The target is a DNA-binding protein from Acinetobacter with an H-NS-like C-terminal domain; the sequence shown may be one domain of it. H-NS proteins are known for binding and organizing bacterial DNA.

Target sequence: MDYQIKKGGWYFNPKRETNKWNGVGPRPIWFKEILENGLNPDDFFVLETPEDKKIKDAFEAQIKQSFPRKS

The site combines one helical face with nearby loops. Along the helix, target Ile55, Ala58, Phe59, Gln62 and Ile63 form a largely greasy strip, edged by the charged residues Asp52, Lys56 and Glu60. Phe67 lies just beyond it, Trp10 comes from a strand, and loop residues Thr18 to Asn22 and Val24 to Pro28 complete the surface.

The binder is a 74-residue minibinder.

Starting design: SMIDDFAQSVVDDTEPAFDAMEKALGGASGGEKEAMKAKIKDIVRDFAANTPGAEDPKNKSIIESVIREFLASL

Structure prediction before any mutation:
Amino acid sequence: MDYQIKKGGWYFNPKRETNKWNGVGPRPIWFKEILENGLNPDDFFVLETPEDKKIKDAFEAQIKQSFPRKS
Amino acid sequence: SMIDDFAQSVVDDTEPAFDAMEKALGGASGGEKEAMKAKIKDIVRDFAANTPGAEDPKNKSIIESVIREFLASL
Repeated sequence: MDYQIKKGGWYFNPKRETNKWNGVGPRPIWFKEILENGLNPDDFFVLETPEDKKIKDAFEAQIKQSFPRKS
Repeated sequence: SMIDDFAQSVVDDTEPAFDAMEKALGGASGGEKEAMKAKIKDIVRDFAANTPGAEDPKNKSIIESVIREFLASL
């Protein structure tokens, strides 16, 4: 059974905790290595902090402002 | 500049997502990939200039994830 990726938070690379992945898009190589080494990625998952969400939302807003869609 | 170097590193580290976008759009428009990279770089530069701490590695990873999600949504 394939591992089910969690949402609403971030996975950390256990070898370099500043590497984060929120479960969206292509899986990082280090995430695949966690699975290949028989580790459970849940052990490196944390819920998104208010600070992380603030940065994420602010940057998302700038992306959307730069690529407006007609309605 | 330090902000320019940061913005370039973000684009470099998300290059596979730009490649995936180009393939999804048919692959005939190599110029479209480079135009998108240039535009994303400008957005990252502007964001970093106006957001203290954006250059921290943890925040860089967040920015890169948003870019990957955006490019996948095109």

Its helix 2 places Met36, Lys39, Ile40, Ile43, Val44 and Phe47 along the Phe59 to Phe67 side. Its helix 3, from Pro57 to Phe70, runs past Trp10, the target helix and the loops. Structures and outcomes alike are computed, with each mutant judged on its modelled complex and how good that interface looks; nothing here is measured. Each mutant is built on the running best, which at first is the starting design.

## Pro57Gln/Ile67Val

This mutant changes two helix 3 positions, and its modelled interface ranks level with the running best, which stays as it is. Binder Pro57 packs against target Thr18, while Gln57 makes only slight contact there. Val67 still rests on target Phe59, as Ile67 does. A plausible reading is that a slightly shorter greasy side chain is enough at 67.

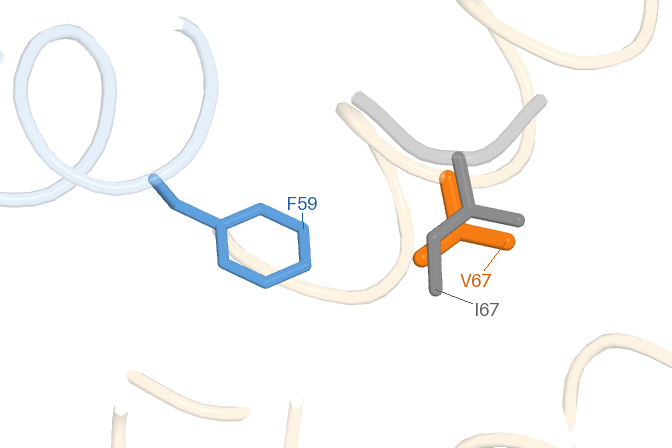
Close-up of Ile67Val, with the old side chain gray, the new one orange and target Phe59 blue. These views use one predicted model apiece and draw its polar contacts as dashes; the text goes by what most predictions agree on, which may be fewer bonds.

## Lys58Tyr/Ser61Trp/Glu69Ile

With these three helix 3 substitutions, the mutant is predicted to bind more weakly, and the running best is kept. Before the change, binder Lys58 forms a salt bridge with target Asp52, Ser61 hydrogen-bonds to the backbone of Thr18 and packs on Lys20, and Glu69 touches Val24 but sits near the like-charged Glu60. The new complex is not modelled reliably, so its contacts can't be read. Swapping small Ser61 for bulky Trp may be part of the problem, though nothing separates the three.

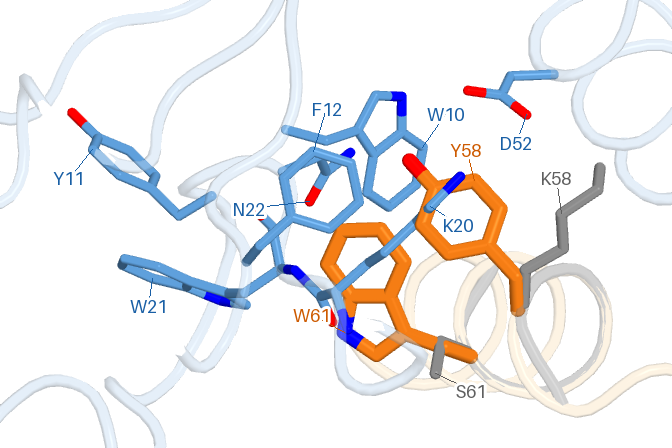
Close-up of Lys58Tyr and Ser61Trp, with the mutant laid onto the earlier pose, near target Trp10, Lys20, Trp21, Asn22 and Asp52.

## Asp46Asn/Ser65Asp

One substitution falls on helix 2 and one on helix 3; computed binding is essentially unchanged, so the running best stands. Asn46 loses the hydrogen bond that binder Asp46 makes to target Gln62. Asp65 gives up packing on Trp10 for a salt bridge with Lys20, a sensible pairing of opposite charges. Elsewhere, Ser61 loses its hydrogen bond to the Thr18 backbone and Ile62 its contact with Trp10. These gains and losses may roughly cancel.

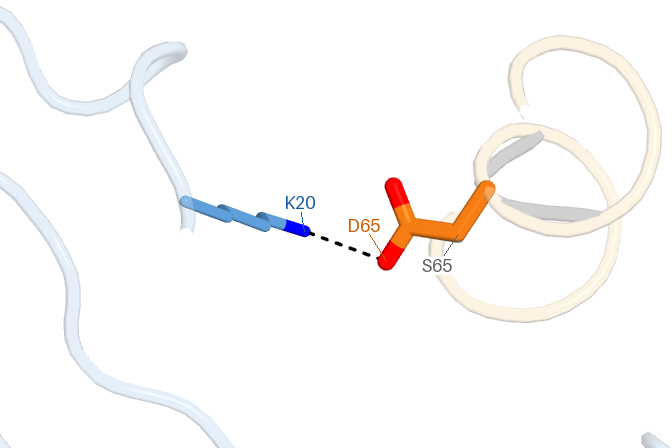
Close-up of Ser65Asp beside target Lys20, with the old binder laid onto the new pose.

## Ile40Val/Asp46Glu

Both substitutions are on helix 2, and the mutant neither gains nor loses noticeably in the prediction; it is not carried forward. Binder Ile40 packs on target Phe67, a contact the shorter Val40 does not hold steadily. Glu46 keeps the negative charge of Asp46 but only grazes Gln62 instead of hydrogen-bonding to it. The inference is that neither contact is critical to the modelled interface.

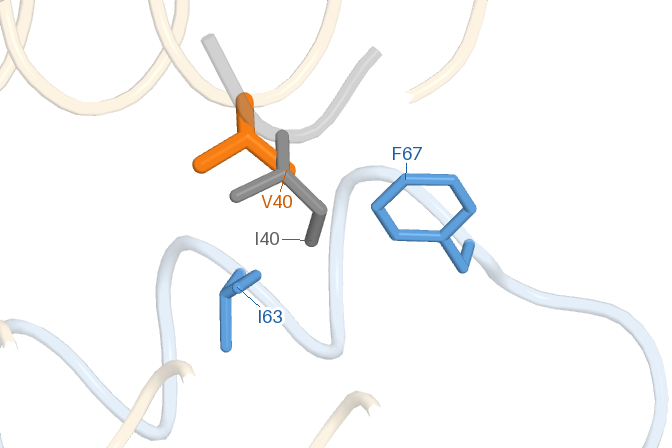
Close-up of Ile40Val near target Ile63 and Phe67.

## Phe47Leu/Ile62Gln

This pair, one substitution on each of the two contacting helices, comes out behind in the prediction, and the running best remains. Binder Phe47 covers target Ile55, Ala58, Phe59 and Gln62, while Ile62 packs among Trp10, Asp52, Ile55 and Lys56. The model gives no trustworthy placement for the mutant. Putting polar Gln where greasy Ile62 meets Trp10 and Ile55 is a likely cost, but the smaller Leu47 could share the blame.

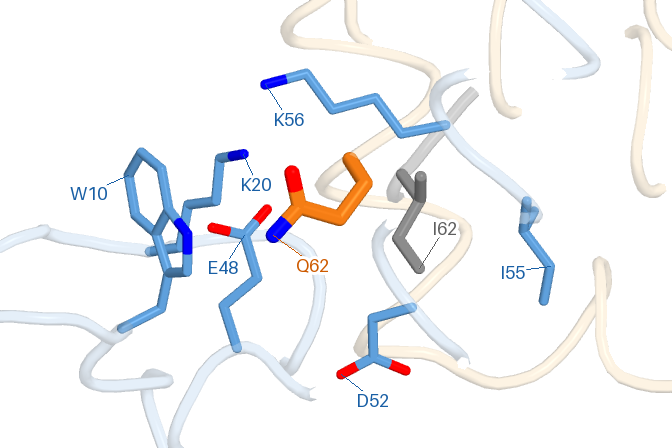
Close-up of Ile62Gln near target Trp10, Asp52, Ile55 and Lys56.

## Ile43Thr/Ser65Asp

Here the mutant ranks about even with the running best, which is retained. Binder Ile43 packs on target Phe59, Gln62, Ile63, Ser66 and Phe67. Thr43 keeps only Gln62 and Ile63 from that set but adds a hydrogen bond to Ser66. Asp65 now just brushes Asn22 and forms no salt bridge, and the hydrogen bonds from Asp46 and Ser61 disappear. Thr43's polar group may offset some of the lost greasy contact.

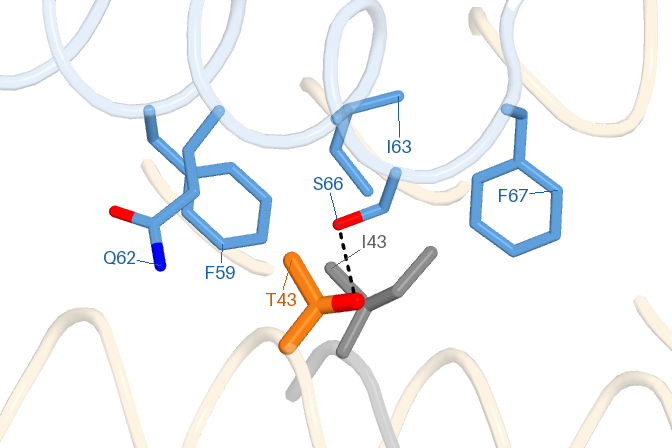
Close-up of Ile43Thr near target Phe59, Gln62, Ile63, Ser66 and Phe67.

## Ile43Leu/Phe47His

Two helix 2 substitutions leave the modelled interface about as good as before, and the running best does not change. Leu43 still packs on target Phe59, Ile63 and Ser66. His47 retains only Phe59 of Phe47's four contacts, and binder Lys39 loses its hold on Ser66. His is aromatic like Phe, which may help it stay on Phe59, but the contacts don't explain why so many losses cost so little.

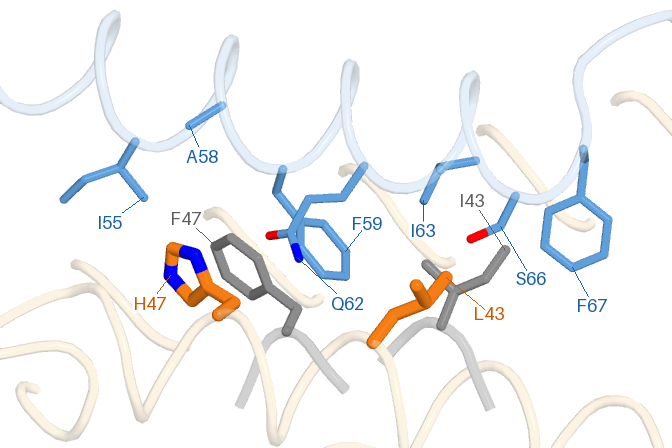
Close-up of Ile43Leu and Phe47His near target Ile55, Ala58, Phe59, Gln62, Ile63, Ser66 and Phe67.

## Lys58Ser/Val66Ile

This helix 3 mutant is predicted to bind more tightly and becomes the running best. Ser58 gives up the salt bridge between binder Lys58 and target Asp52, and only skims Thr18 and Lys20. Ile66 touches the same residues as Val66: Lys56, Phe59 and Glu60. Its extra bulk may fill the greasy contact with Phe59 better, but the two substitutions arrive together, so the gain can't be assigned to either.

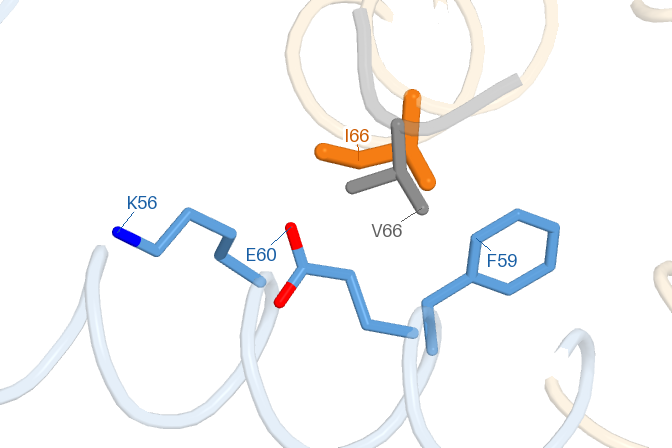
Close-up of Val66Ile near target Lys56, Phe59 and Glu60.

## Phe47Asn/Ile67Met/Phe70Asp

Replacing these three greasy residues sends the mutant far down the ranking, and the running best stays. Binder Phe47 packs on target Ile55, Ala58, Phe59 and Gln62, Ile67 on Phe59, and Phe70 on Ile63 and Phe67. No dependable complex comes out for the mutant. Polar Asn and charged Asp are poor substitutes for aromatic rings on such a greasy surface, a likely reason for the fall, though the shares are unknown.

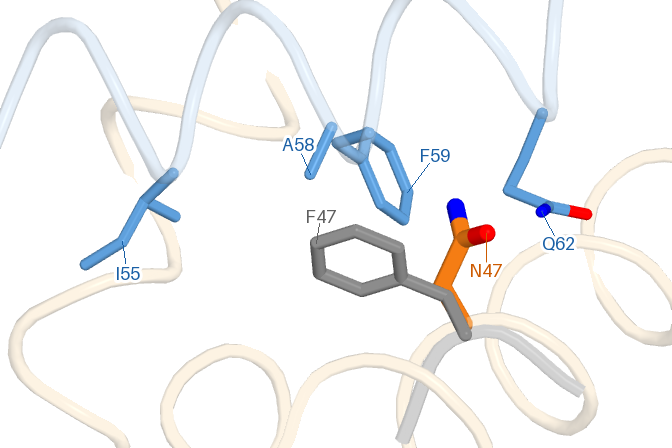
Close-up of Phe47Asn near target Ile55, Ala58, Phe59 and Gln62.

## Ile43Phe/Ile66Lys

With one substitution on each contacting helix, computed binding goes down sharply; the running best is unchanged. Ile43 faces target Phe59, Gln62, Ile63, Ser66 and Phe67, and Ile66 faces Lys56, Phe59 and Glu60. The mutant's pose is too uncertain to show what replaces those contacts. Lys66 would bring a positive charge close to target Lys56 and against Phe59, a probable penalty, but the larger Phe43 may also matter.

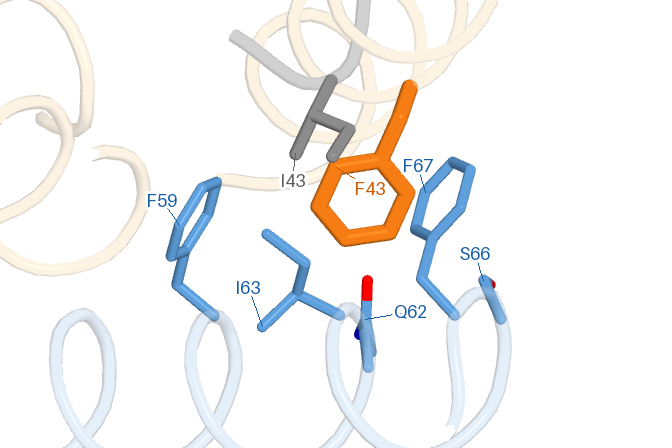
Close-up of Ile43Phe near target Phe59, Gln62, Ile63, Ser66 and Phe67.

## Phe47Tyr/Phe70Arg

The modelled interface deteriorates badly in this mutant, so the running best is kept. Tyr47 keeps an aromatic ring but adds a polar hydroxyl where binder Phe47 meets target Ile55, Ala58, Phe59 and Gln62. Arg70 puts a charge where Phe70 packs on Ile63 and Phe67. Since the prediction does not settle on a reliable complex, the best inference is that charge at 70 is unwelcome, with Tyr47's part left open.

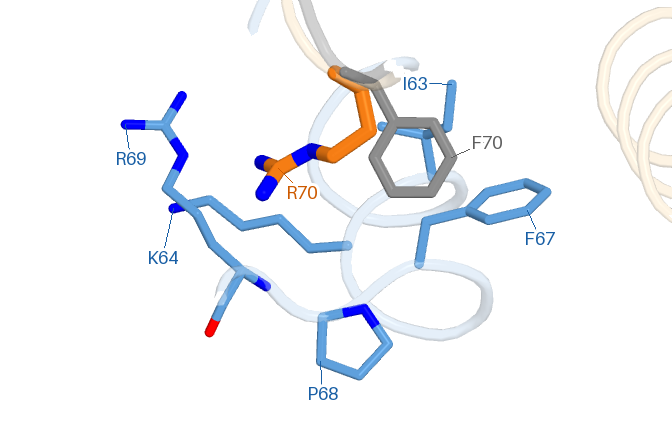
Close-up of Phe70Arg near target Ile63 and Phe67.

## Lys39Gln/Ile43Thr

These two helix 2 substitutions give a prediction on a par with the running best, which holds its place. Gln39 still hydrogen-bonds to the backbone of target Ser66 and packs on Phe67, so Lys39's charge appears unnecessary for those contacts. Thr43 again hydrogen-bonds to Ser66 and keeps packing on Phe59, Gln62 and Ile63, but loses Phe67. Binder Asp46 lets go of Gln62.

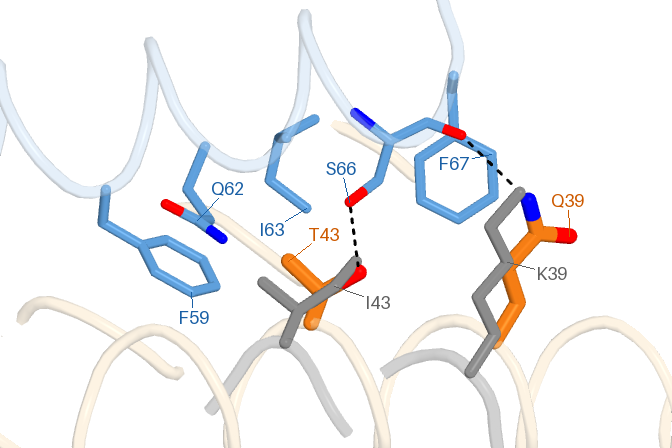
Close-up of Lys39Gln and Ile43Thr near target Phe59, Gln62, Ile63, Ser66 and Phe67.

## Ile40Leu/Phe47Asn

This helix 2 mutant ranks much lower than the running best, which remains in place. Leu40 only lightly touches target Ile63 and Phe67. Asn47 still packs on Phe59 and Gln62, and its backbone hydrogen-bonds to Gln62, but the contacts of Phe47 with Ile55 and Ala58 are gone. Losing a large aromatic side chain from this greasy patch is the likeliest cause, though Leu40 can't be excluded.

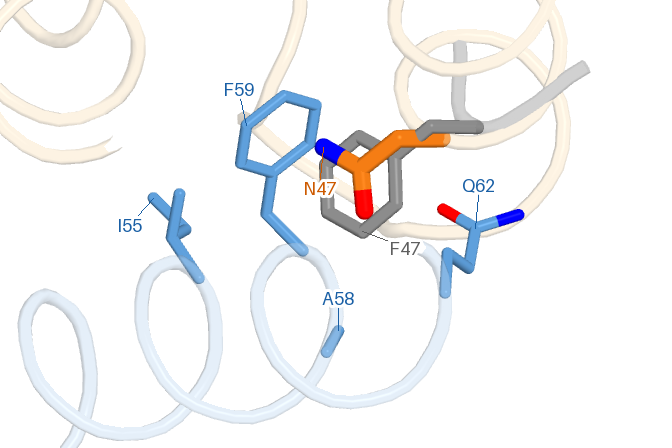
Close-up of Phe47Asn near target Ile55, Ala58, Phe59 and Gln62.

## Ile66His/Ala72Pro

Changing helix 3 at these two places makes the mutant come out behind in the prediction, and it is not adopted. His66 stays on target Phe59 and Glu60 but loses Lys56. Pro72 loses the contact that Ala72 makes with target Pro26. A more polar ring in place of greasy Ile66 may weaken the packing, yet the two substitutions are not separated.

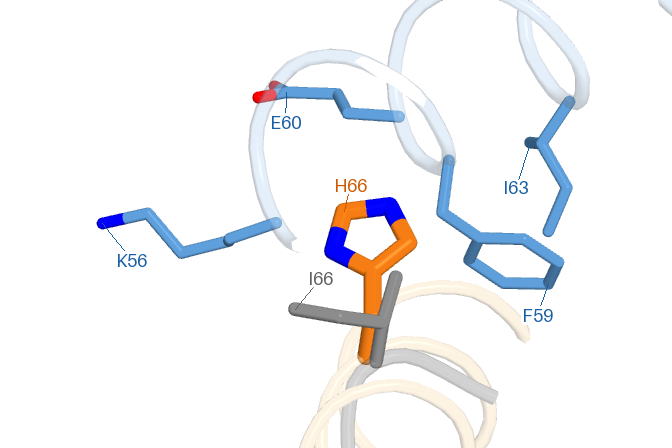
Close-up of Ile66His near target Lys56, Phe59, Glu60 and Ile63.

## Lys41Arg/Ile43Thr/Glu69Gln

The modelled interface improves with these three substitutions, and this mutant is the new running best. Residue 41 has no steady target contact before or after. Thr43 packs on target Gln62 and Ile63 and hydrogen-bonds to Ser66, though Asp46 loses its bond to Gln62. Gln69 still packs on Val24 but no longer places a negative charge near Glu60. That relief of repulsion is a reasonable explanation, since Thr43 merely broke even in two earlier pairings, but it is not isolated.

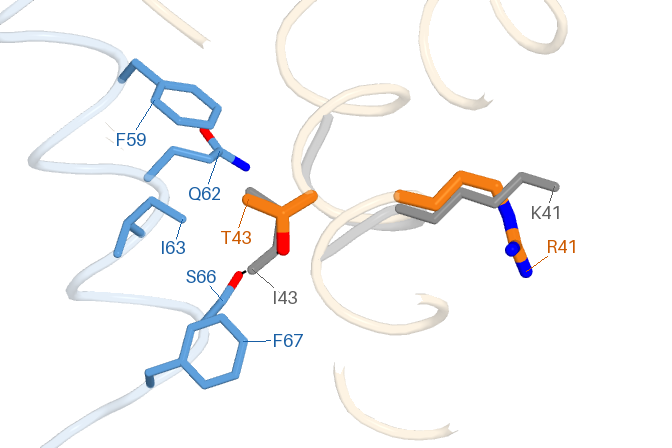
Close-up of Lys41Arg and Ile43Thr near target Phe59, Gln62, Ile63, Ser66 and Phe67.

## Thr43Val/Ser65Ala

Removing a hydroxyl from each helix gives a mutant predicted to bind far more weakly, so the running best stands. The binder shifts to a different pose: Val43 now meets target Lys56, Phe59 and Glu60 instead of Gln62, Ile63 and Ser66, and Ala65 has no steady contact where Ser65 packs on Trp10. Ile43 and Leu43 managed without a hydroxyl, so the lost Ser66 bond alone is a poor explanation, and the contacts don't reveal what moves the binder.

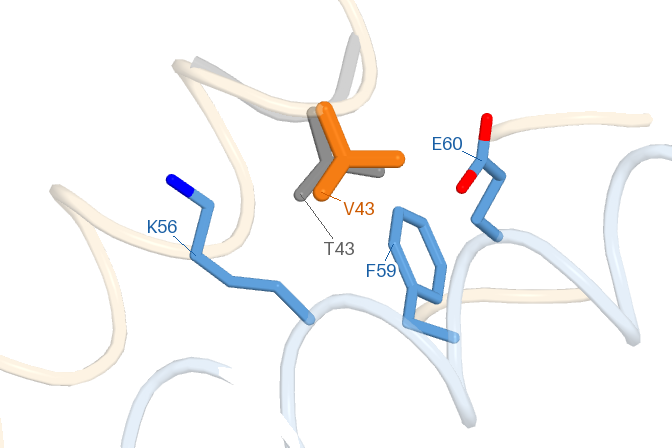
Close-up of Thr43Val near target Lys56, Phe59 and Glu60, with the old binder laid onto the new pose.

## Pro16Asp/Lys39Gln

This mutant, with substitutions on helices 1 and 2, ranks far higher and takes over as the running best. Asp16 barely reaches target Arg27, an oppositely charged partner, where Pro16 has no steady contact. Gln39 keeps Lys39's hydrogen bond to the Ser66 backbone and its packing on Phe67. Elsewhere, Ser58 now packs on Thr18, and Ser65 packs on Trp21 and hydrogen-bonds to the Asn22 backbone. These local changes don't fully account for so large a gain, nor show which substitution brings it.

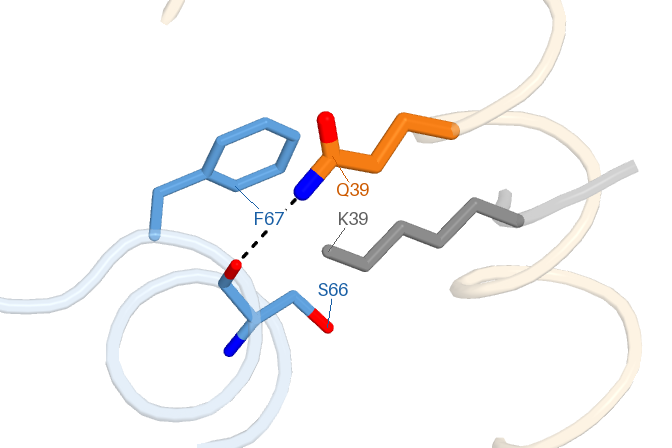
Close-up of Lys39Gln near target Ser66 and Phe67.

## Arg68Tyr/Gln69Ile

Computed binding drops heavily when these neighboring helix 3 residues change, and the running best is kept. Arg68 hydrogen-bonds to the backbone of target Pro26 and packs on Pro28; Tyr68 has no steady contact. Gln69 hydrogen-bonds to Asn22 and Glu60 and packs on Val24, while Ile69 only grazes Asn22 and Val24. Ser58 and Ser65 lose loop contacts too. Losing polar partners at this edge is the likely reason, shared between the two positions in unknown parts.

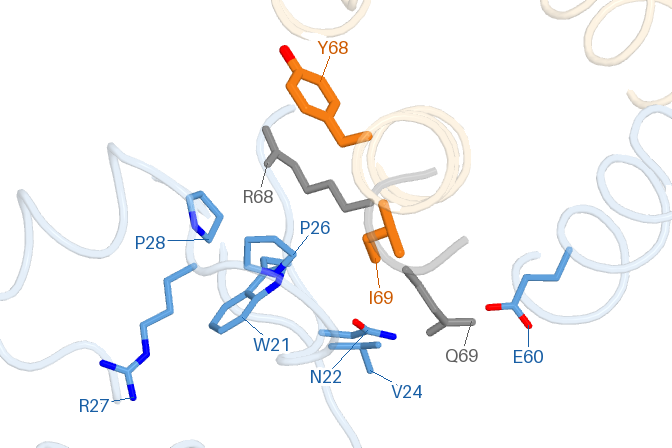
Close-up of Arg68Tyr and Gln69Ile near target Asn22, Val24, Pro26, Pro28 and Glu60.

## The final design

The overall best is the Pro16Asp/Lys39Gln mutant, which also carries Lys41Arg, Ile43Thr, Lys58Ser, Val66Ile and Glu69Gln. It is predicted to bind far more tightly than the starting design, through a confidently modelled interface.

Final design: SMIDDFAQSVVDDTEDAFDAMEKALGGASGGEKEAMKAQIRDTVRDFAANTPGAEDPSNKSIIESIIRQFLASL

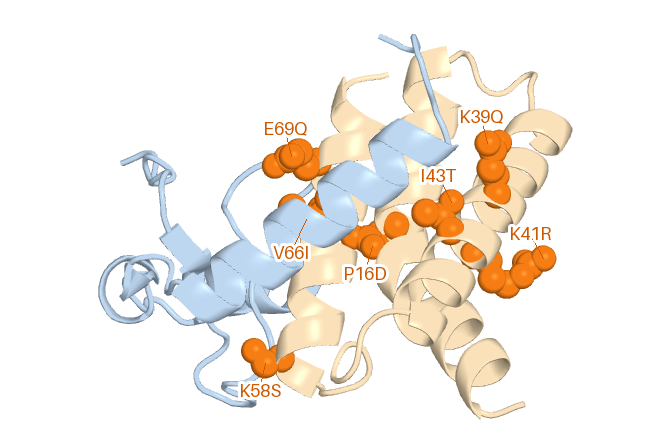
The whole final complex, with the target pale blue, the binder pale orange and the side chains that differ from the start as orange spheres.

## What this target wants from a binder

The predictions favor a greasy core facing target Phe59, Ile63 and Phe67. Binder Phe47 and Phe70 look central: Asn47 appears in two heavy losses, and charge at 70 in two more, always alongside other substitutions. His47 breaks even in its one pairing, so position 47 is not absolutely fixed. Ile62 and Ile66 also suit greasy side chains; Gln62, Lys66 and His66 all occur in weaker mutants.

Position 43 accepts Ile, Leu or Thr, while Phe43 and Val43 appear only in poor combinations. At 39, Gln can do the work of Lys by bonding to the Ser66 backbone. Position 67 tolerates Val, and the losses of Asp46's bond to Gln62 are often harmless.

Toward the loops, polar side chains fit best: Ser58, Ser61 and Ser65 near Thr18 to Asn22, Arg68 at Pro26 and Pro28, and neutral Gln69 beside Asn22 and Glu60. Avoid charge in the greasy core, a negative charge next to Glu60, and bulky or greasy replacements along the polar edge. These cautions remain tentative wherever substitutions were made together.